# Designing a minibinder against cysteinyl-tRNA synthetase

How can a small protein grip a surface that mixes proline- and glycine-rich loops with exposed charges? Such loops offer flat rings and bare backbone to pack against, while a charged group that loses its water needs a polar partner in return. This site on cysteinyl-tRNA synthetase posed both problems.

Target sequence: MLRIIDARTGHPAPAAPARRAPTRVEAHAPGGDATALRVLLVADLLVRVLELDGTPAWAVLAGAEERERLDEAAAALGVRPFEDGPAPGSSPGSGQSVRVVRDDAAAPDGTAIAVAPVHPAALDLADPDAVRLALLERHHHARVELDTRTLDEARQNLARLRHAVADWARRPSRPVPGDVRDRLRAAWEDDLDAPGVLRVLHEVESDPDLPDGARFEISAYTDRFLGLHLTRDVGTVG

Starting binder, 67 residues: SEEDENWKLVLIETDDGQMVAILFNKKKDPTADELLEKFKKRYGDEFSDNLDEYKKQIEEQLEEYRQ

The two are predicted to dock like this:
Amino acid sequence: MLRIIDARTGHPAPAAPARRAPTRVEAHAPGGDATALRVLLVADLLVRVLELDGTPAWAVLAGAEERERLDEAAAALGVRPFEDGPAPGSSPGSGQSVRVVRDDAAAPDGTAIAVAPVHPAALDLADPDAVRLALLERHHHARVELDTRTLDEARQNLARLRHAVADWARRPSRPVPGDVRDRLRAAWEDDLDAPGVLRVLHEVESDPDLPDGARFEISAYTDRFLGLHLTRDVGTVG
Amino acid sequence: SEEDENWKLVLIETDDGQMVAILFNKKKDPTADELLEKFKKRYGDEFSDNLDEYKKQIEEQLEEYRQ
């Protein structure tokens, strides 16, 4: 069961207590800055986990400044489009919702995930996949410094991982092992623990008992959460 | 409000058992192709192998809402 740390209480709460009911995710992203973009990223991660857990979800963007610029930046980062949809409290599928807010926002009036700042505040998406990985390497409660060293390391790590996945794709496909699926689920169900998901993937990379076709399928499956286009280089590795 | 009553969901079961939702406004009376394009734009290549099945699910649910 997906649990998030509710910003109102500081305690774990189920994100979608009624598993069969569609869940509305409300991203509250004022500021038009890198932290606003991270709020959208975290909202999208929440939708991805809900979907992976079999709970339908949809996301709306509220409180955005410079909506068009923010939408373009989010798309570059691999964040799925947000709905312009109905006002809160009157949406289809009624019932459950989760807000995703900046950690300095006014007290929310419902279950909410607080997202820590990104520095520098300016949006610099010259290498958006590197930015995405750098953000995912820190839990959303932790501040992120997007300095040159951090971005260079993310770029290098992503290129290495994509190359490995492309190489593994050359072997016969094997199903994702149940114990690996359980470890991934345990990580993303624990307050959207993206660093934990990345740790499982790194353990899979170094596990000598896994066939390469399984490493490929695990990577493709994990990328439904990570959104890092891990299979981009398939067919380019000789 | 009355405008809010027109918002509806199409629920798509993917080939790996995930459930995804596509929001639409009933007053705009979208076609299945329009909602499939929204699905493709939102999910990119992630679910591209079974688009004909997903279109069929969309068609069936739109027909139900029109009754």

Every complex described here was a model, and every binding outcome was a prediction from such models, with nothing measured.

The binder faced the target with two strands, two helices and nearby loops. Each step mutated the parent sequence, meaning the best design up to that point, and was judged against it. Target residues are labelled as such, and all others belong to the binder.

## 1. L23→K + R42→V

L23, on the second strand, lay against target W58, E83 and P92. R42, on the second helix, rested on target R80. In a word, the predicted binding was worse.

K23 hydrogen-bonded to the backbone of target D84, G85 and P86 but left target W58 and P92. V42 still touched target R80, though E46 lost its salt bridge there. The new hydrogen bonds may not have repaid the lost nonpolar packing.

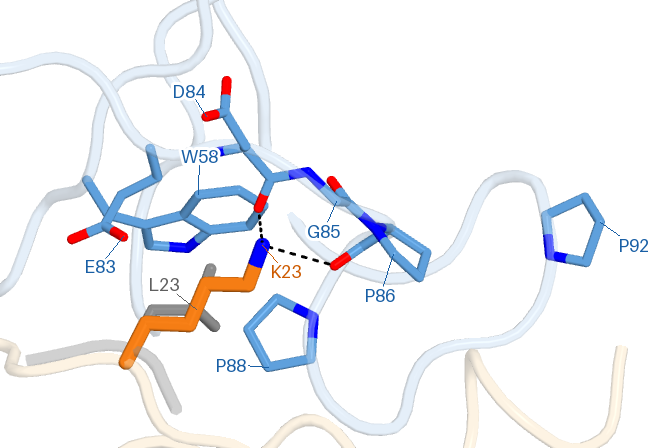
L23→K near target W58, E83, P86 and P92, with the old side chain gray, the new one orange and target residues blue. Only one of the repeated predictions is pictured each time, with dashes for its possible hydrogen bonds; only those that persist from model to model count as bonds in the text.

## 2. M19→E + Y43→M

M19, on the second strand, covered target G54 and P56. Y43, on the second helix, hydrogen-bonded to target E51 and leaned on it and target R80. Once these mutations were introduced, the design became a weaker binder in the model.

E19 kept only target P56, and M43 hardly reached either of the tyrosine's partners. R42 formed a salt bridge with target E51, while E46 lost its own with target R80. Thinner packing at either mutated position could explain the decline.

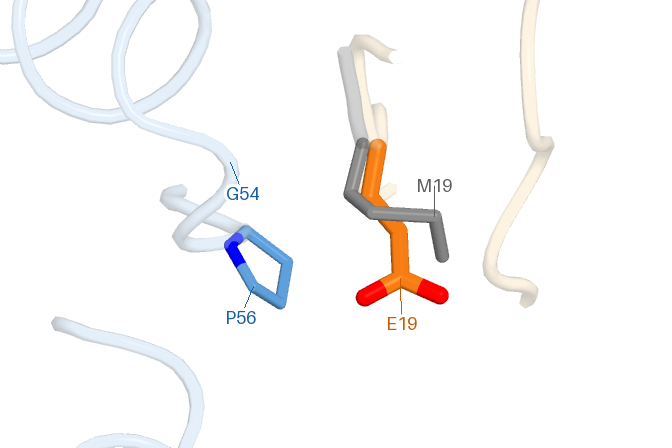
M19→E beside target G54 and P56.

## 3. A21→D + L23→H

A21, on the second strand, just grazed target P56 and A57, while L23 sat on target W58, E83 and P92. At first glance, this pair seemed to hurt predicted binding badly.

The variant could not be placed reliably, so its contacts were unknown. A carboxylate is costly to bury, and histidine is more polar than leucine. Both plausibly clashed with the nonpolar character of this patch.

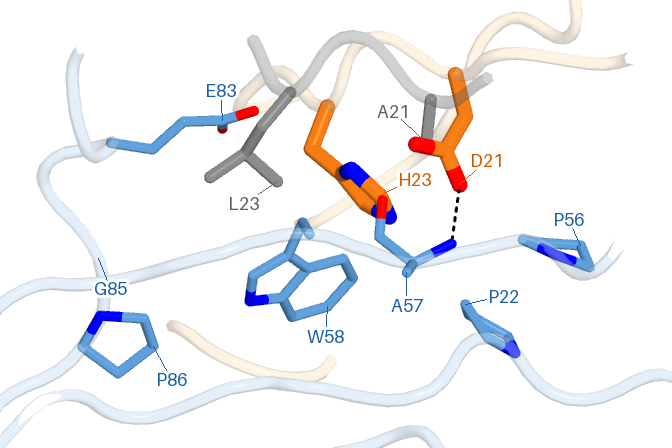
A21→D + L23→H near target P22, P56, W58 and E83.

## 4. L23→A + E46→K

L23 spanned target W58, E83 and P92, and E46, in a loop, formed a salt bridge with target R80. If both mutations were made, the binder was expected to bind far worse.

A23 reached only target W58, and K46 put a positive charge near target R224. Q18 and Y43 also lost some packing. A shrunken hydrophobic contact and charge repulsion were both likely costs, though their shares were unknown.

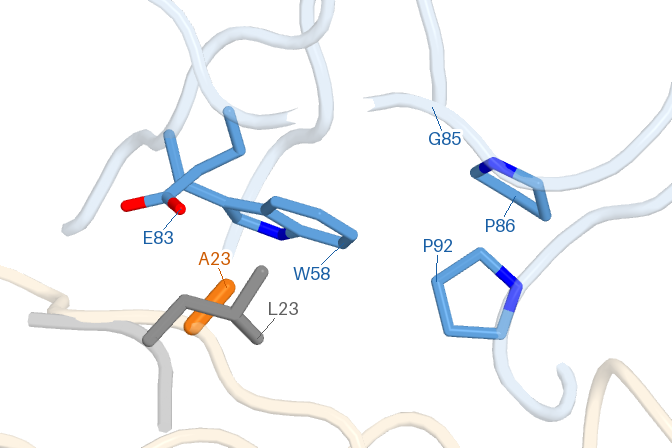
L23→A with target W58, E83 and P92.

## 5. L9→Q + L11→Q

On the first strand, L9 nestled against target P22, W58 and P92, and L11 against target P56. With both glutamines in place, predicted binding was much weaker than for the parent sequence.

No trustworthy complex emerged. Glutamine is close to leucine in size, but its amide needs hydrogen bonds that these ring faces could hardly supply. Polarity was therefore the likelier problem.

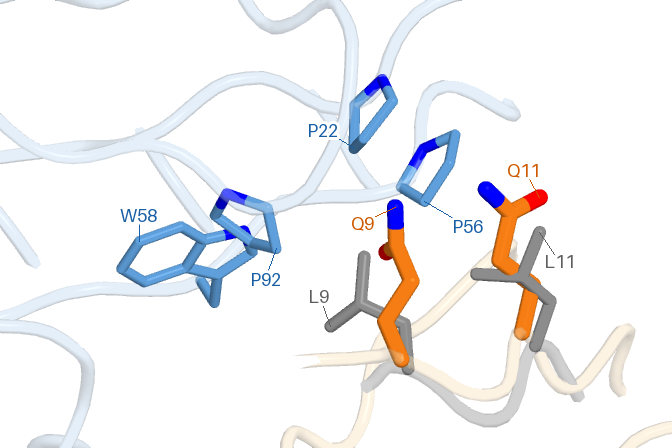
L9→Q + L11→Q facing target P22, P56, W58 and P92.

## 6. L9→Y + Q18→N

L9 touched target P22, W58 and P92, while Q18, on the second strand, lay against target E51 and L52. I'd call this pair neutral for predicted binding.

Y9 and N18 kept the same partners, A21 gained contact with target W58, and F47 with target R224. Position 9 apparently had room for an aromatic ring. Without a gain, the starting design remained the parent sequence.

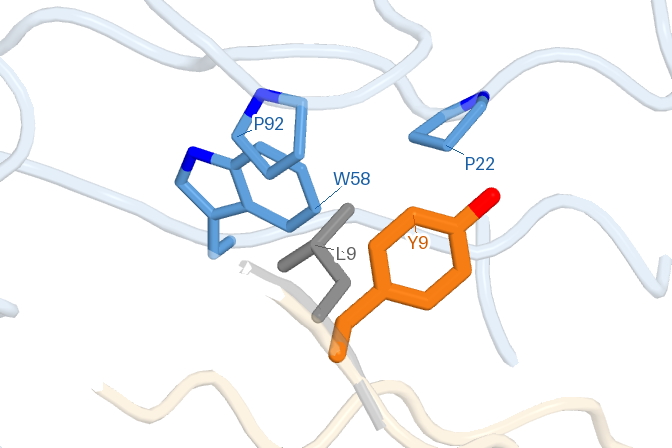
L9→Y among target P22, W58 and P92.

## 7. A21→E + L23→A

A21 brushed target P56 and A57, and L23 covered target W58, E83 and P92. The computed verdict, in brief, was much worse.

The model found no dependable binding arrangement. As in step 3, an acid at 21 accompanied the loss of leucine at 23, so the two effects could not be separated. Adding charge while removing nonpolar surface probably suited this region poorly.

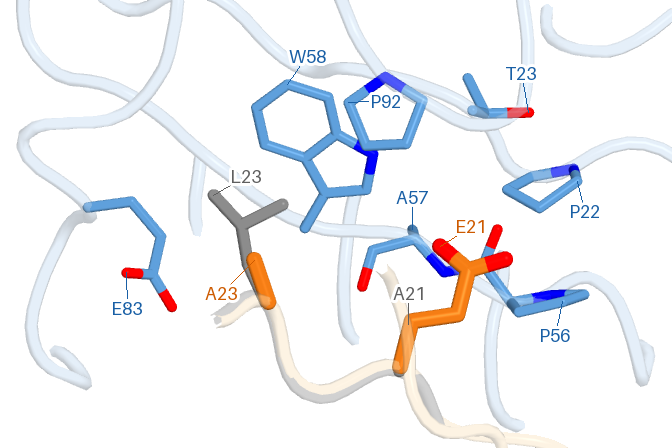
A21→E + L23→A overlaid on the parent's pose, near target P22, P56, W58 and P92.

## 8. Q18→E + A21→L

Q18 rested on target E51 and L52, and A21 scarcely met target P56 and A57. Once mutated, the design was predicted to bind more weakly.

E18 added a salt bridge to target R224, and L21 packed against target P56, A57 and W58. Meanwhile, L9 lost target W58. The two leucines may have competed for that ring, but the mostly favorable-looking contacts did not clearly explain the result.

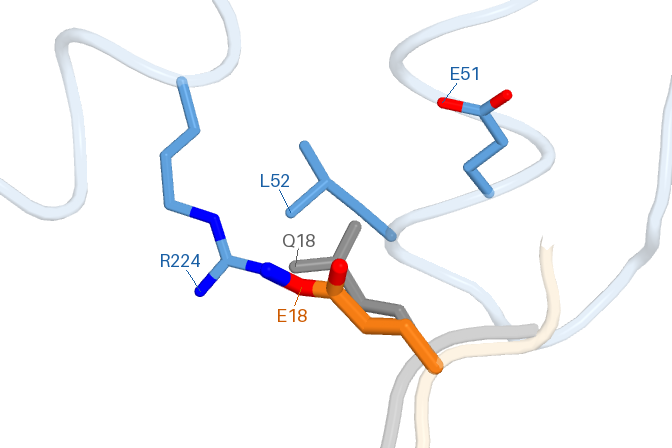
Q18→E beside target E51, L52 and R224.

## 9. R42→L + Y43→W

R42 leaned on target R80, as did Y43, which also hydrogen-bonded to target E51. On a quick reading of the prediction, the pair seemed binding-neutral.

L42 only skimmed target R80, W43 packed against target R224 instead, and E46 lost its bridge to target R80. The tryptophan's new contact may have offset these losses, suggesting that this polar region allowed more than one arrangement. The parent sequence stayed.

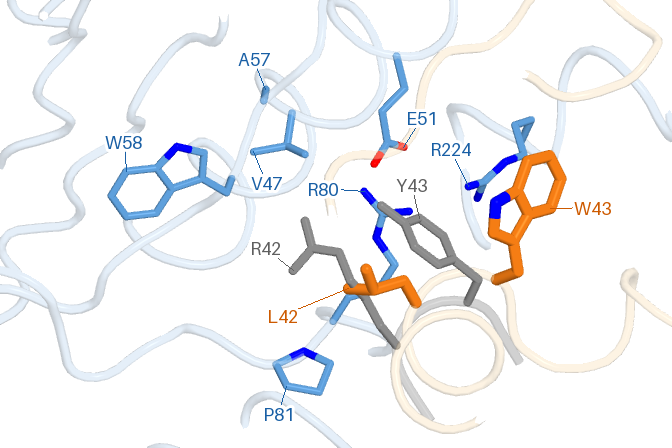
R42→L + Y43→W near target E51, R80 and R224.

## 10. W7→I + V20→Y

W7, on the first strand, lay across target G85, P86 and P92. V20, on the second, touched target E51. If these two were swapped in, the binder would bind far worse, according to the model.

Its position on the target became uncertain. Isoleucine lacks the broad face that tryptophan lays against prolines, and tyrosine may have been too bulky at 20. Either could have been responsible.

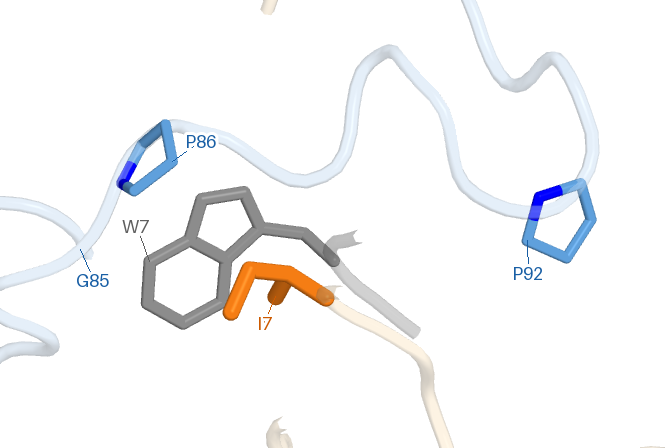
W7→I by target G85, P86 and P92.

## 11. L9→A + E46→Q

L9 contacted target P22, W58 and P92, and E46 paired with target R80. With these mutations in place, computed binding fell far below that of the parent sequence.

No convincing complex was obtained. Alanine probably left a gap among the target's rings, consistent with the larger tyrosine being tolerated earlier. Removing the charge at 46 may have added to the cost.

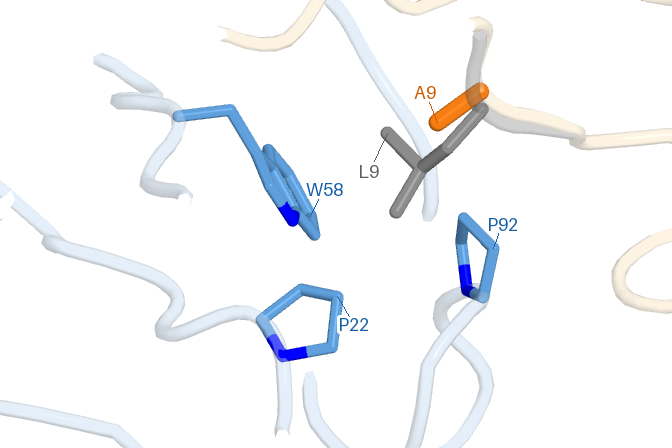
L9→A overlaid on the parent's pose, with target P22, W58 and P92.

## 12. L9→F + A21→L

L9 lay against target P22, W58 and P92, whereas A21 hardly reached target P56 and A57. I'd call this pair a winner for predicted binding.

F9 packed on target P22 and P92, leaving target W58 to L21, which also met target P22 and P56. The gain came despite E46 losing its bridge to target R80. Since L21 had also appeared in the weaker step 8, its value probably depended on the accompanying residues. Both mutations entered the parent sequence.

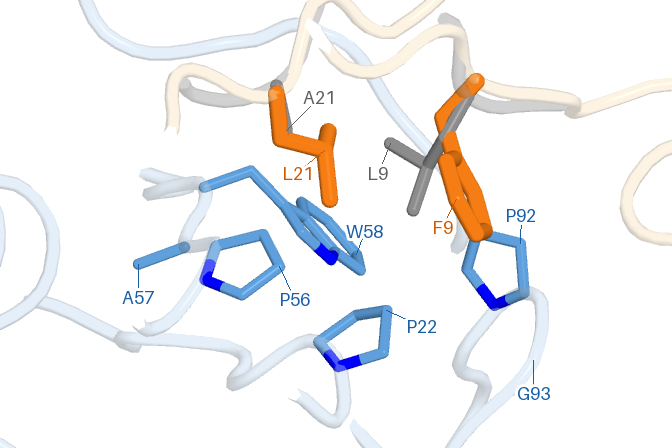
L9→F + A21→L against target P22, P56, W58 and P92.

## 13. M19→Q + F47→L

In the new parent sequence, M19 covered target G54 and P56 and made a backbone-to-backbone hydrogen bond with target E51. F47, in a loop, grazed target R224. Summed up briefly, the prediction was far worse.

The variant had no reliable placement. As in step 2, a polar side chain had replaced methionine, suggesting that target P56 favored nonpolar cover, although neither step changed position 19 alone.

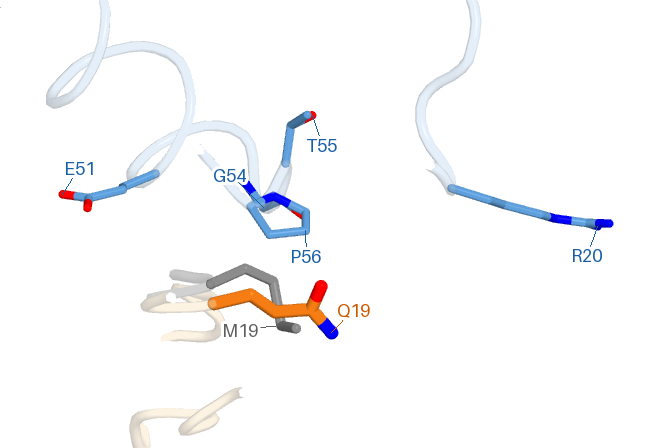
M19→Q near target E51, G54 and P56.

## 14. R42→F + F47→M

R42 packed on target R80 and now also formed a salt bridge with target E83, while F47 lightly touched target R224. Once this pair was introduced, the design became a much weaker binder by prediction.

Again, no credible pose was found. Leucine at 42 had been tolerated in an earlier background, so lost charge alone was an incomplete explanation. The rigid ring may have fitted poorly, or M47 may have disturbed the binder's own packing.

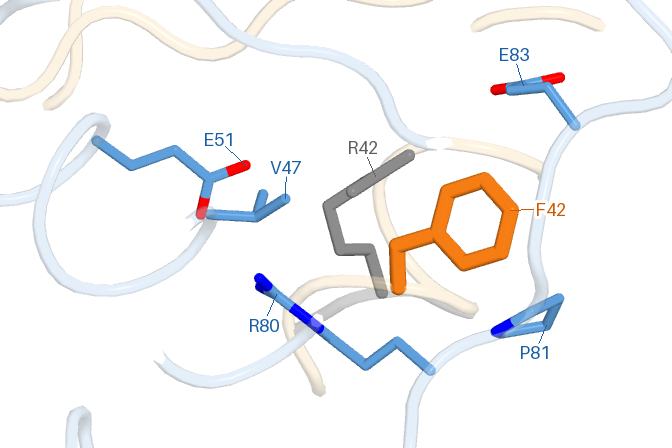
R42→F overlaid on the parent's pose, near target E51, R80 and E83.

## 15. D16→E + Q18→E

D16, in the loop between the strands, formed a salt bridge with target R224. Q18 lay on target E51 and L52. A quick look at the prediction suggested that this pair helped binding.

The longer E16 reached target R181 for a salt bridge while packing on target R224, and E18 formed a bridge to target R224. R42 and E46 lost bridges to target E83 and R224, respectively. Matching two acids to two arginines plausibly outweighed this, though E18 had not sufficed in step 8. Both mutations were carried forward.

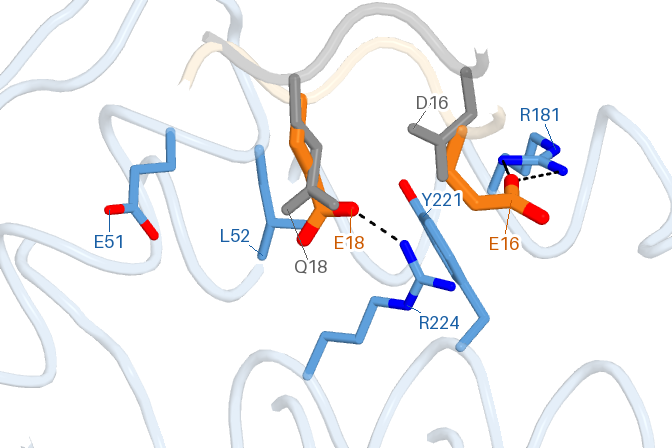
D16→E + Q18→E with target E51, L52, R181 and R224.

## 16. D15→P + L36→F

Neither D15, in the loop between the strands, nor L36, on the second helix, made lasting contact with the target. If both were mutated, the binder was expected to bind better.

P15 and F36 made no steady contact either. R42 and E46 regained the bridges just lost, while E16 lost target R181 and E18 shed some packing. These shifts did not clearly explain the gain. Proline may have stiffened the loop, or phenylalanine may have firmed up the fold. Both joined the parent sequence.

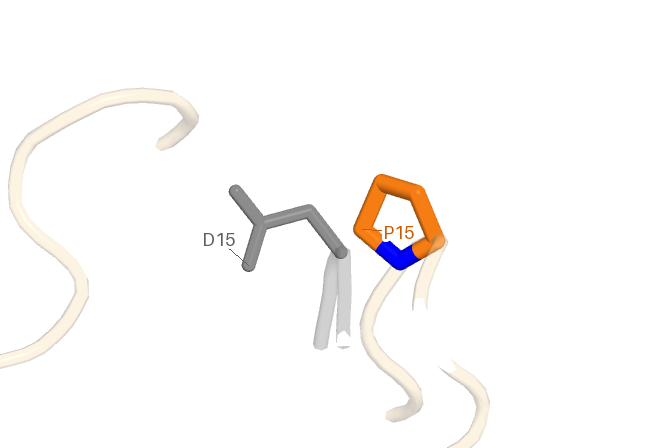
D15→P, with the previous binder overlaid on the new pose and no target residue close enough to draw.

## 17. F9→Y + E13→Q

F9 sat against target P22 and P92, and E13, on the first strand, formed a salt bridge with target R20. With these mutations in place, predicted binding was about the same as for the parent sequence, which was retained.

Y9 kept both prolines, Q13 had no steady partner, and D4 lost contact with target P86. Either aromatic ring seemed to serve at 9, and the bridge to target R20 appeared dispensable.

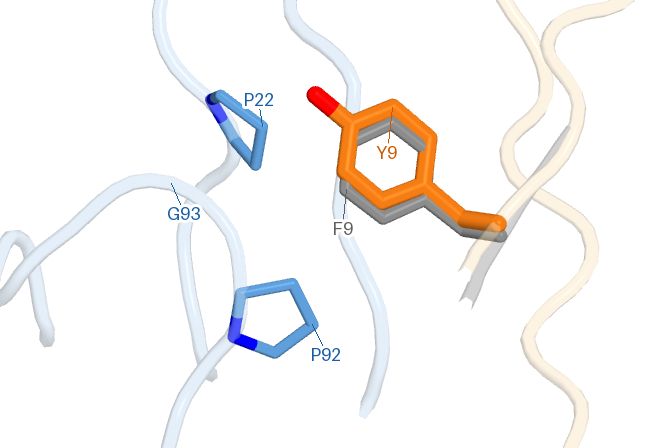
F9→Y beside target P22, P92 and G93.

## 18. E3→D + F47→L

E3, on the first helix, had no persistent target contact, and F47 only brushed target R224. I'd call these mutations neutral in the model, and neither was kept.

D3 and L47 remained similarly uninvolved. E46 gained a bridge to target R48, while R42 stopped packing on target R80. Tolerance of L47 here pointed toward M19→Q as the main problem in step 13, although the backgrounds differed.

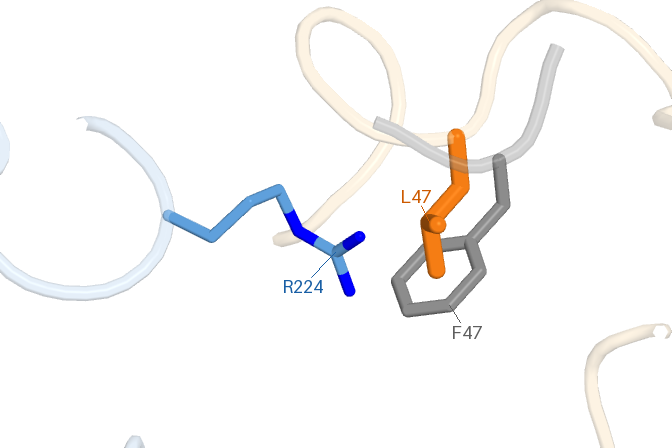
F47→L next to target R224.

## What the target wanted

The best design came from step 16 and carried L9→F, D15→P, D16→E, Q18→E, A21→L and L36→F. Its modelled interface was confident, and its predicted binding was far better than at the start.

Final sequence: SEEDENWKFVLIETPEGEMVLILFNKKKDPTADELFEKFKKRYGDEFSDNLDEYKKQIEEQLEEYRQ

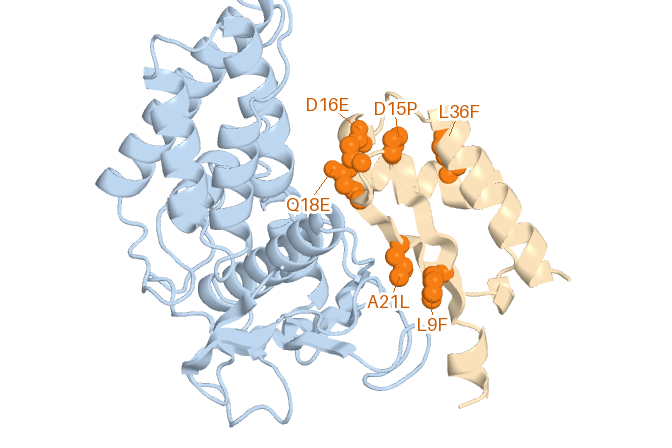
The final complex, with the target pale blue, the binder pale orange and side chains that differ from the start shown as orange spheres.

Because mutations came in pairs, preferences at single positions remained inferences. Above all, the predictions favored nonpolar cover for the target's rings. W7 lay on target G85 and P86, and phenylalanine or tyrosine at 9 on target P22 and P92. L11 and M19 covered target P56, while L21 and L23 shared target W58, with L21 succeeding alongside F9.

Around this center, the predictions favored complementary charge: E18, introduced with E16, facing target R224, and E46 facing target R80 and R224. K38 and R42 paired with target E83, and Y43 hydrogen-bonded to target E51, although 42 and 43 tolerated one joint replacement. P15 and F36 were favored together, without steady target contact.

The predictions argued against shrinking the side chains at 7, 9 or 23, placing amides or charges at 9, 11, 19, 21 or 23, and putting a positive charge at 46 among the target's arginines.